A lysine on one of the target's helices, met by a cluster of acidic side chains from the binder, is the landmark of this site. The target is a DUF1904 domain-containing protein, and the binder is a nanobody. Every structure and outcome here is predicted by computation; none is measured.

Target sequence: MPHIVFRGITTEQLKHISKPLVEELAEICECGTDNFTLELPSSTFVFNGEEIEAFPLIEVKWFERGQEIRNRFAKAITTYVMDFGLPEVEVVFTVFTESAYYINGKHCAS

Starting nanobody: DVQLQESGGGLVQAGGSLRLSCAASGSVDDFLAMGWWRQAPGKEREFVARIDDEGYTFLADSVKGRFTISIDSAENTLALQMNRLKPEDTAVYYCFAVDDRSYWGQGTQVTVSS

In silico complex, binder last:
């Protein structure tokens, strides 16, 4: 159940790429597209006491699938986001622990 | 600076085939990925296909099974083979490439008549 958090892009940009992006990521993971959640929170970037222009910072929260799949995920996300002409796209992965992930009060560990 | 130039567009009857090519001023083997987007009149650009530097390909669901994307290193071109064309495939087709920047061609028209 990948949960992908986007920062440094607009709602319109995310909506534009969301369908082909999720279709590609689902193919990489060999799962259904209904396993993906895309989120665009409001954020303010601050550097040296000043608000600065946001840059693309994408966080993928998921259950681990190994380095090879991770590389393909990061590459896919990067290529879609760079189509907006952005010079640097950062993608970070955070791994869920199954016993720490709950749906309706029940954790995902077997 | 990288320049991309599409060719191979034209008018074709439904059910027909076309092969698009994209020539790059730099080496096609040096990009992180190359691919195709298309834009029909009055619509936003729509993803069609991508091939990356490890040879992995991805095609939009609307064209899977009909289109094939490939790189020809000897000709230094990206190709899109389009089979079983439908009127809905009518659009301007844009080549793109990505390394530490993105590059776009000027587009080639594909028109599919019924």
């Amino acid at each position: 159940m990948p949960h992908i958090v986007f920062r440094g892009i607009t709602t319109e940009q995310l909506k534009h790429i969301s369908k082909p992006l999720v279709e590609e990521l689902a193919e990489i993971c060999e799962c259904g597209t209904d396993n993906f959640t895309l989120e665009l929170p409001s954020s303010t970037f601050v550097f040296n006491g000043e608000e600065i222009e946001a840059f693309p910072l994408i966080e993928v929260k998921w259950f681990e699938r190994g380095q090879e799949i991770r590389n393909r995920f990061a590459k896919a996300i990067t290529t879609y986001v760079m189509d907006f002409g952005l010079p640097e796209v950062e993608v970070v992965f955070t791994v869920f622990t199954e016993s720490a992930y709950y749906i309706n009060g029940k954790h995902c560990a077997s | 600076d990288v320049q991309l130039q599409e060719s191979g567009g034209g008018l074709v009857q439904a059910g027909g085939s076309l092969r698009l090519s994209c020539a790059a001023s730099g080496s096609v083997d040096d990009f992180l990925a190359m691919g195709w987007w298309r834009q029909a009149p009055g619509k936003e650009r729509e993803f069609v296909a991508r091939i990356d530097d490890e040879g992995y390909t991805f095609l939009a669901d609307s064209v899977k099974g009909r289109f094939t994307i490939s790189i020809d290193s000897a000709e230094n071109t990206l190709a899109l083979q389009m089979n079983r064309l439908k009127p809905e495939d009518t659009a301007v087709y844009y080549c793109f490439a990505v390394d530490d920047r993105s590059y776009w061609g000027q587009g080639t028209q594909v028109t599919v008549s019924s």

Numbering runs sequentially along each chain. The lysine is target Lys75, paired with binder Asp52, Asp53 and Glu54 in CDR2. Binder Phe58 lies against the target's acidic Glu23, Glu24 and Glu27, while CDR3 reaches target Met82. Each round mutates the parent, the best nanobody so far.

Round 1 makes V98T and R101S in CDR3, and predicted affinity increases. Threonine keeps valine's branched shape and its contact with target Met82, adding one with Thr79. Position 101 only grazes Met82 either way, while binder Ser102 now rests against it. A closer fit may explain the gain, and both mutations are kept.

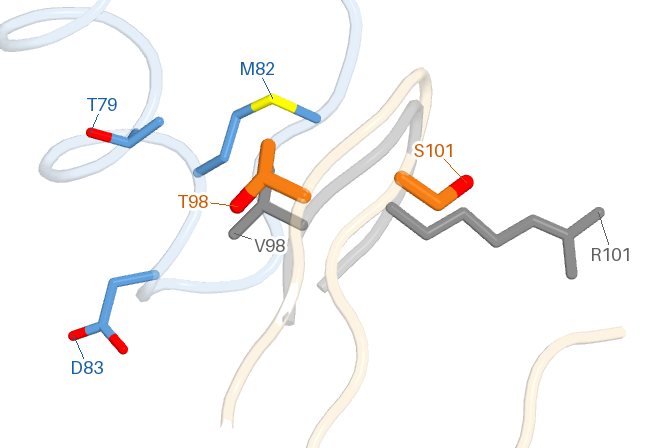
V98T and R101S near target Thr79, Met82 and Asp83, with old side chains gray, new ones orange and target residues blue. Throughout, dashed lines are the polar contacts of just the one model drawn; the text goes by what most predictions agree on, which may be fewer bonds.

Round 2 pairs R50K in CDR2 with S102Y, and the modelled interaction gets stronger. Lysine preserves the salt bridge to target Glu24 but drops arginine's hydrogen bond to Thr79. Tyrosine trades a hydrogen bond to the target's Met82 backbone for contact spanning Met82 and Asp83, and binder Trp104 gains a hydrogen bond to Asp83. This becomes the parent.

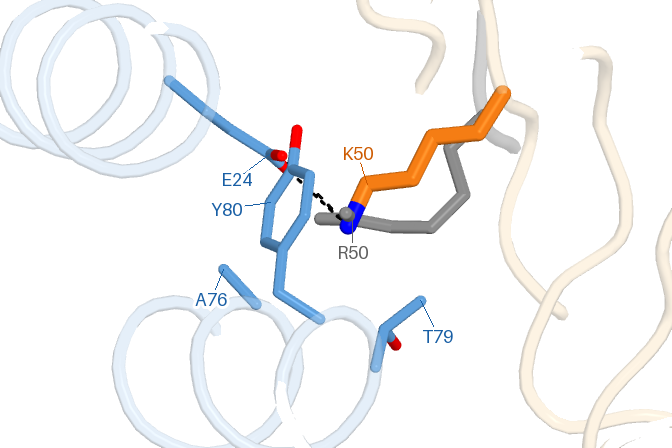
R50K among target Glu24, Ala76, Thr79 and Tyr80.

Round 3, S101R with Y102R, comes out far behind in the prediction. Binder Arg102 forms a salt bridge with target Asp83 and a hydrogen bond to the Thr79 backbone, but binder Trp104 loses its hold on Asp83. A new charge pair evidently guarantees nothing.

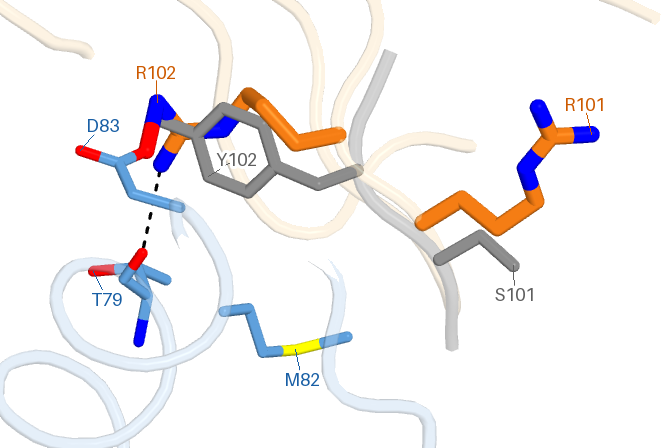
Y102R and S101R beside target Thr79, Met82 and Asp83.

Round 4 combines L32R in CDR1 with F58V and Y102I, and is disfavored by the calculation. The nanobody docks differently: its Arg32 pairs with target Asp83, Val58 leaves the glutamates for His16 and Phe84, and Ile102 meets Gly85 and Pro87. With everything displaced, no single cause stands out.

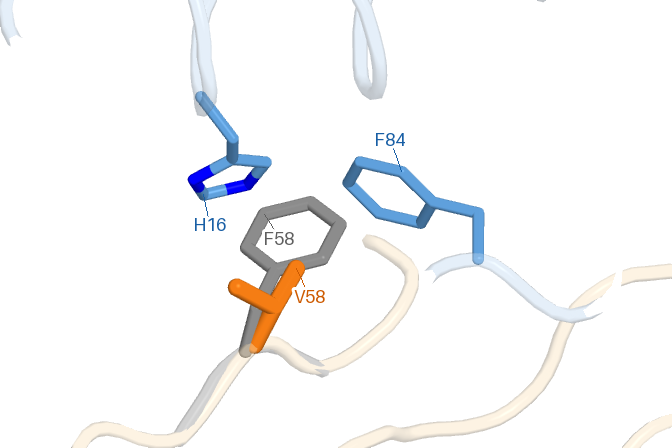
F58V near target His16 and Phe84, with the old binder laid onto the new pose.

Round 5 brings Y56T, D100L and S101G, and predicted affinity decreases sharply. No reliable binding arrangement emerges. Binder positions 100 and 101 had only skimmed the target, whereas Tyr56 leaned on target Arg72. Either losing that ring or altering the CDR3 loop could matter.

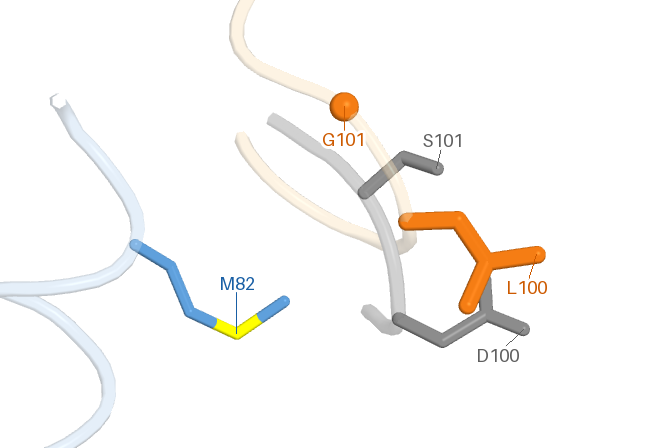
D100L and S101G near target Met82.

With D52T and Y102L in round 6, the modelled interaction gets much weaker, and the nanobody's placement becomes uncertain. Threonine cannot replace aspartate's salt bridge to target Lys75, and leucine lacks the ring that covered Met82 and Asp83. Their effects cannot be separated.

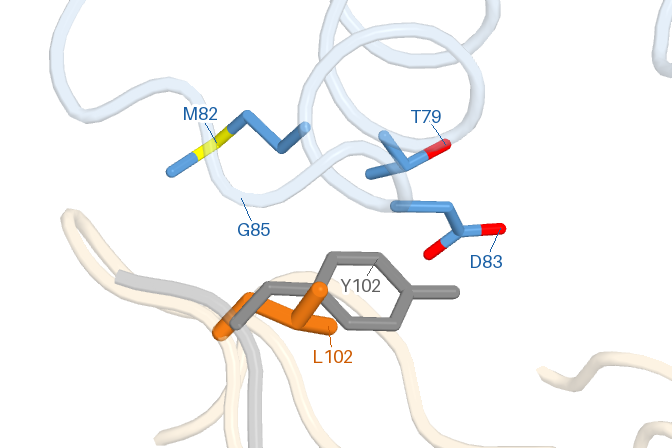
Y102L near target Thr79, Met82, Asp83 and Gly85.

Round 7 tries Y56R and F58L, which the calculation strongly disfavors. No dependable complex is found. Arginine could repel target Arg72, and leucine offers the glutamates' side chains less flat surface than phenylalanine does.

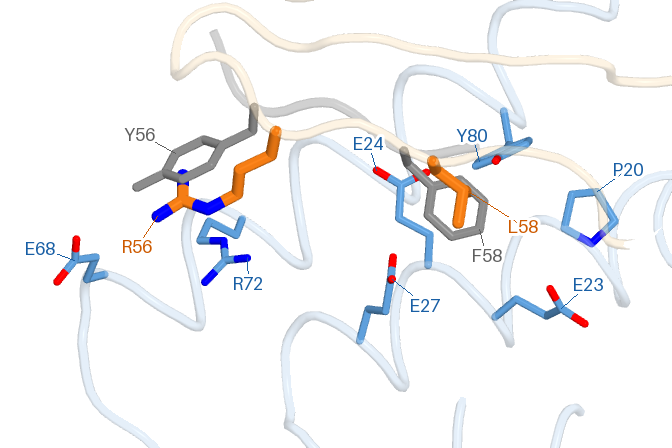
F58L and Y56R near target Glu23, Glu24, Glu27 and Arg72.

Round 8, A33M with F58I, falls far behind in the prediction, without a settled binding position. Methionine adds bulk where alanine just brushed target Thr79, and isoleucine removes the ring lying against the glutamates. Crowding or lost packing is plausible.

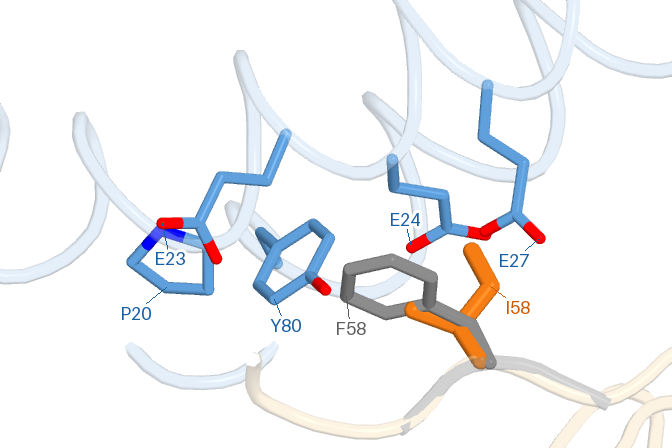
F58I, laid onto the earlier design's pose, near target Glu23, Glu24 and Glu27.

In round 9, K50M and T98F make predicted affinity decrease steeply, and the docking is unresolved. Methionine has roughly lysine's reach but no charge for target Glu24, while phenylalanine may be too large beside Thr79 and Met82.

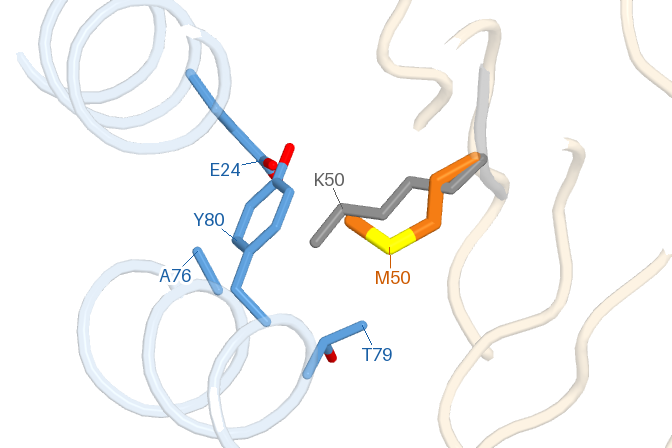
K50M, laid onto the earlier design's pose, near target Glu24, Thr79 and Tyr80.

Round 10 introduces L32F, D52P and D100N, and the modelled interaction weakens greatly. No trustworthy structure results. Binder Leu32 and Asp52 both touched target Lys75; the mutations enlarge one and replace the other with an uncharged proline that could distort CDR2.

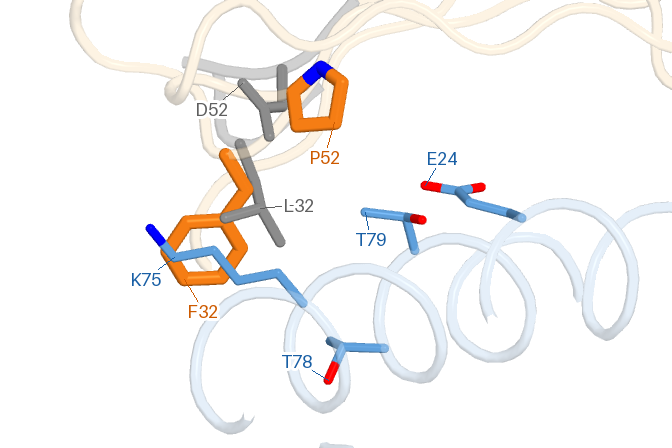
L32F and D52P near target Glu24, Lys75, Thr78 and Thr79.

Round 11 makes K50H, D52Y and Y56Q, and comes out about level in the prediction. Binder His50 and Tyr52 both hydrogen-bond to target Glu24, and the tyrosine lies along Lys75 and Ala76. Gln56 scarcely reaches target Arg72. Hydrogen bonds and packing apparently can offset the lost salt bridges, but the parent stays.

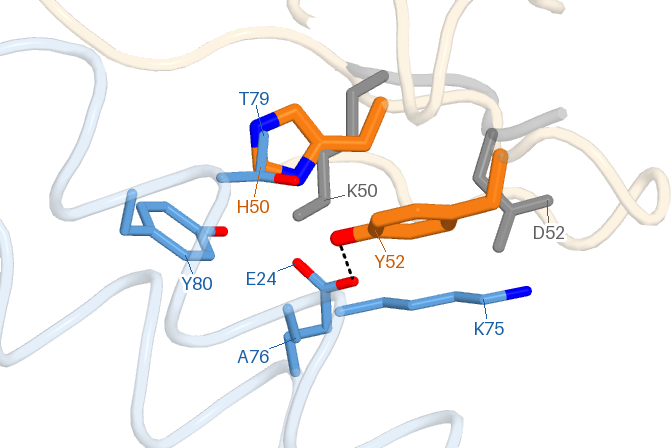
K50H and D52Y among target Glu24, Lys75, Ala76 and Tyr80.

Round 12, with F58R, D100L and Y102R, is heavily disfavored by the calculation. Arginine at 58 looks complementary to the target's glutamates, yet no convincing complex forms. The accompanying CDR3 mutations cloud the cause.

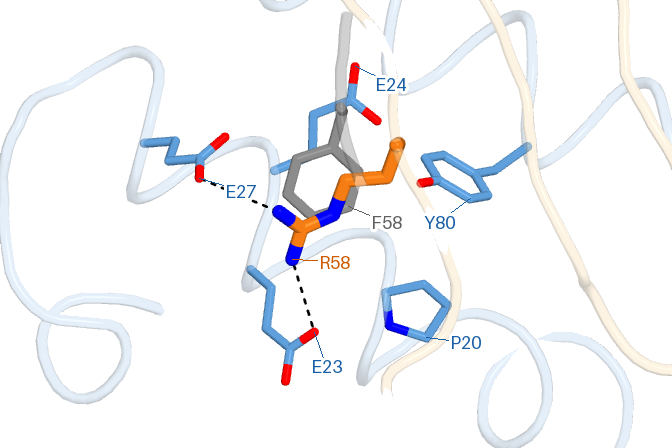
F58R near target Glu23, Glu24 and Glu27.

After E54D and S101Y in round 13, predicted affinity is essentially unchanged. The shorter aspartate still pairs with target Lys75, and the tyrosine finds no lasting partner. Neither is carried forward.

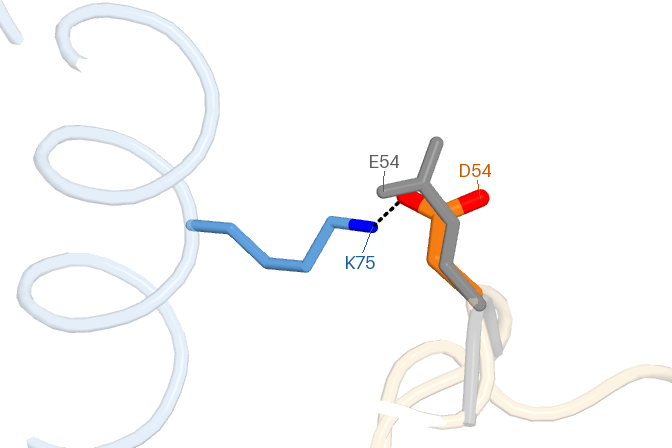
E54D beside target Lys75.

Round 14 joins D52Y, F58G and F96L, and lands far behind in the prediction. Binder Tyr52 makes the same contacts as in round 11, but Gly58 offers the glutamates nothing, Lys50 loses its salt bridge to target Glu24, and Leu96 only skims Asp83. The missing ring at 58 is a likely contributor.

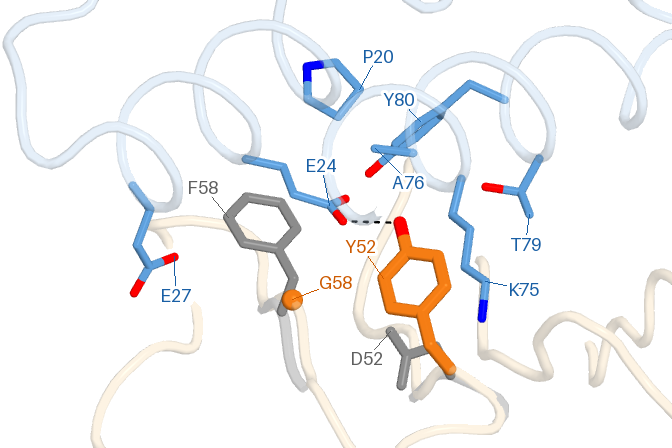
D52Y and F58G near target Glu24, Glu27, Lys75 and Ala76.

Round 15 tests D100L and Y102R, and the modelled interaction gets far weaker. Binder Leu100 stays peripheral and Arg102 again pairs with target Asp83, so the contacts hardly explain the drop. This variant does dock, unlike round 12, which points to F58R as what unsettled that complex.

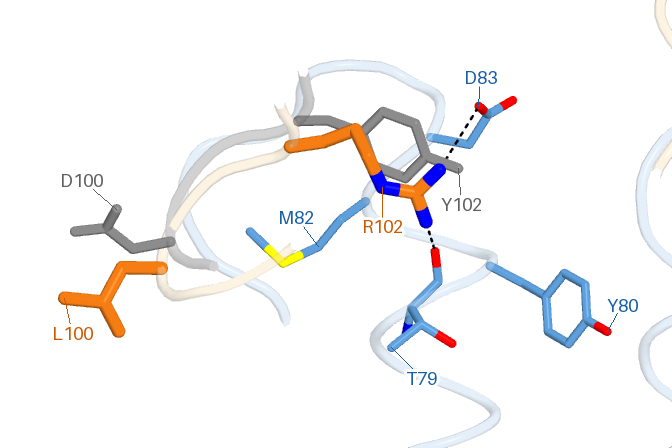
Y102R and D100L near target Thr79, Met82 and Asp83.

Round 16 makes D99A, D100N and Y102G, and is favored by the calculation. Glycine gives up the ring and forms a backbone-to-backbone hydrogen bond with target Met82. Binder Thr98 regains Met82 and hydrogen-bonds to Asp83, which binder Phe96 now also touches. Positions 99 and 100 remain marginal, though removing their negative charges may help near Asp83. All three pass into the new parent.

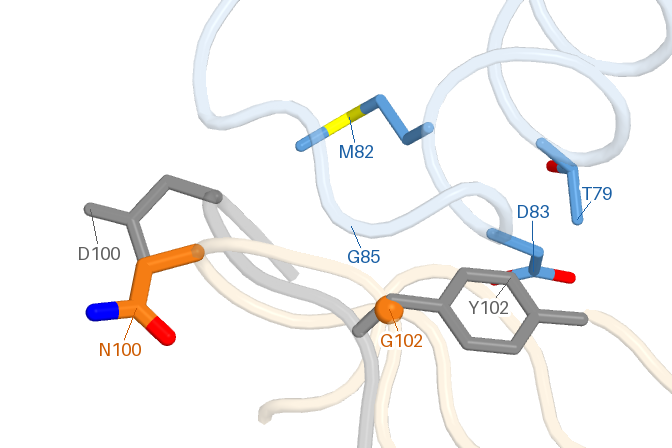
Y102G and D100N near target Met82, Asp83 and Gly85.

With K50F and S101D in round 17, predicted affinity decreases drastically, and no clear docking remains. Phenylalanine, like methionine earlier, offers target Glu24 no polar partner. Aspartate returns negative charge to CDR3, where serine was hydrogen-bonding to the target's Gly85 backbone.

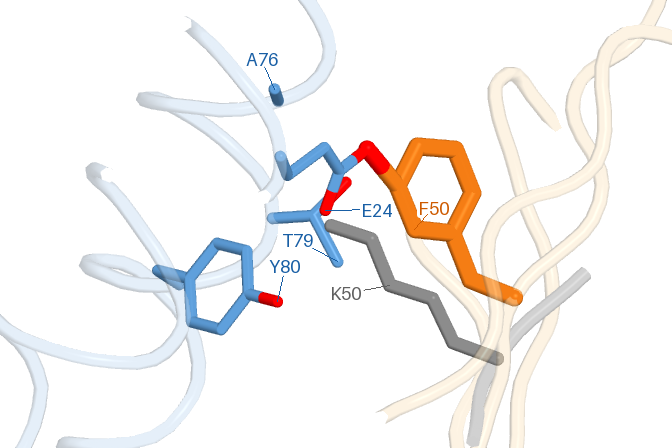
K50F near target Glu24, Ala76, Thr79 and Tyr80.

Round 18 combines D53E, F96M and G102D, and trails far behind in the prediction, its placement in doubt. Glutamate keeps the charge facing target Lys75, but methionine removes the ring touching Asp83, and aspartate at 102 could be repelled by that same target residue.

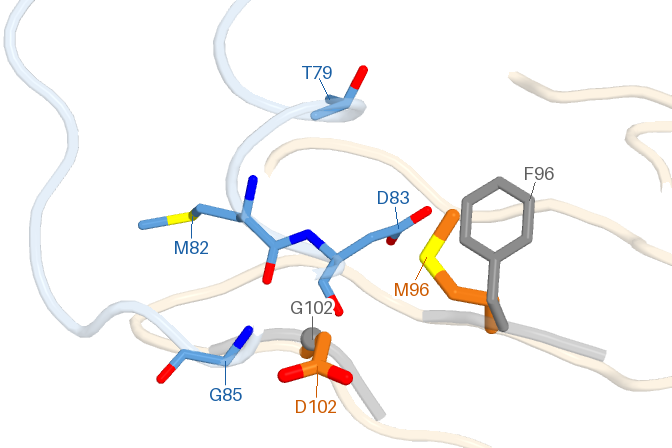
G102D and F96M near target Thr79, Met82 and Asp83.

Round 19 makes D52W and S101I, and the modelled interaction gets weaker. Tryptophan exchanges the salt bridge to target Lys75 for a hydrogen bond to Glu24 and broad contact from Ile28 to Ala76. Isoleucine touches target Gly85 and Pro87 but loses serine's hydrogen bond. Binder Leu32, Ala33 and Phe47 also lose contacts, suggesting that the added bulk shifts the fit.

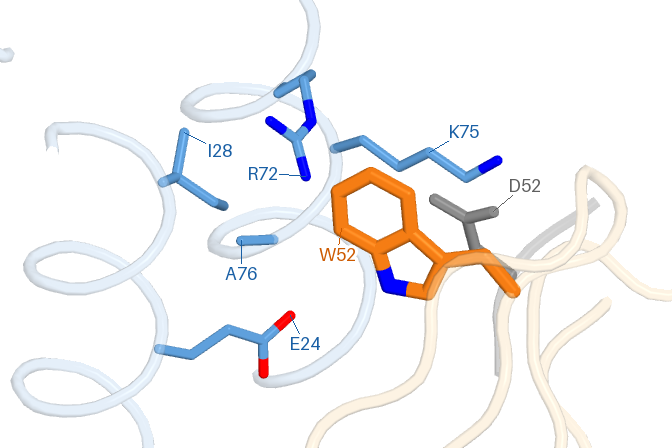
D52W among target Glu24, Ile28, Arg72, Lys75 and Ala76.

The best design is the one from round 16, carrying R50K, V98T, D99A, D100N, R101S and S102G relative to the start. It comes out far ahead of the start in the prediction, with a confidently modelled interface.

Final nanobody: DVQLQESGGGLVQAGGSLRLSCAASGSVDDFLAMGWWRQAPGKEREFVAKIDDEGYTFLADSVKGRFTISIDSAENTLALQMNRLKPEDTAVYYCFATANSGYWGQGTQVTVSS

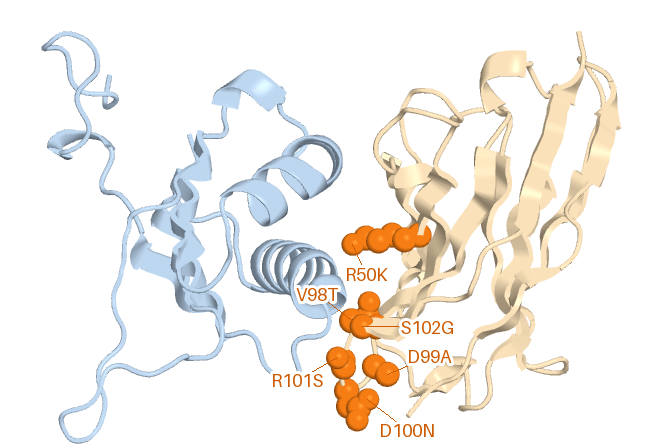
The final complex, with the target pale blue, the binder pale orange and side chains that differ from the start as orange spheres.

Because the mutations came in groups, the lessons are patterns across rounds. The predictions favor acidic binder residues at 52 to 54 around target Lys75, although tyrosine at 52 can be accommodated. Position 50 suits lysine or another polar partner for target Glu24. Phenylalanine belongs at 58, since every variant replacing it falls behind. The binder's framework supplies Trp37 and Phe47 against target Pro20 and Tyr80, and Lys64 for a salt bridge with Glu27.

Around target Met82, Asp83 and Gly85, the predictions favor a close-fitting CDR3 with small, uncharged residues: threonine at 98, serine at 101 and glycine at 102, flanked by Phe96 and Trp104. They weigh against hydrophobic side chains at 50, charged ones at 102, and new salt bridges that come at the expense of the existing fit.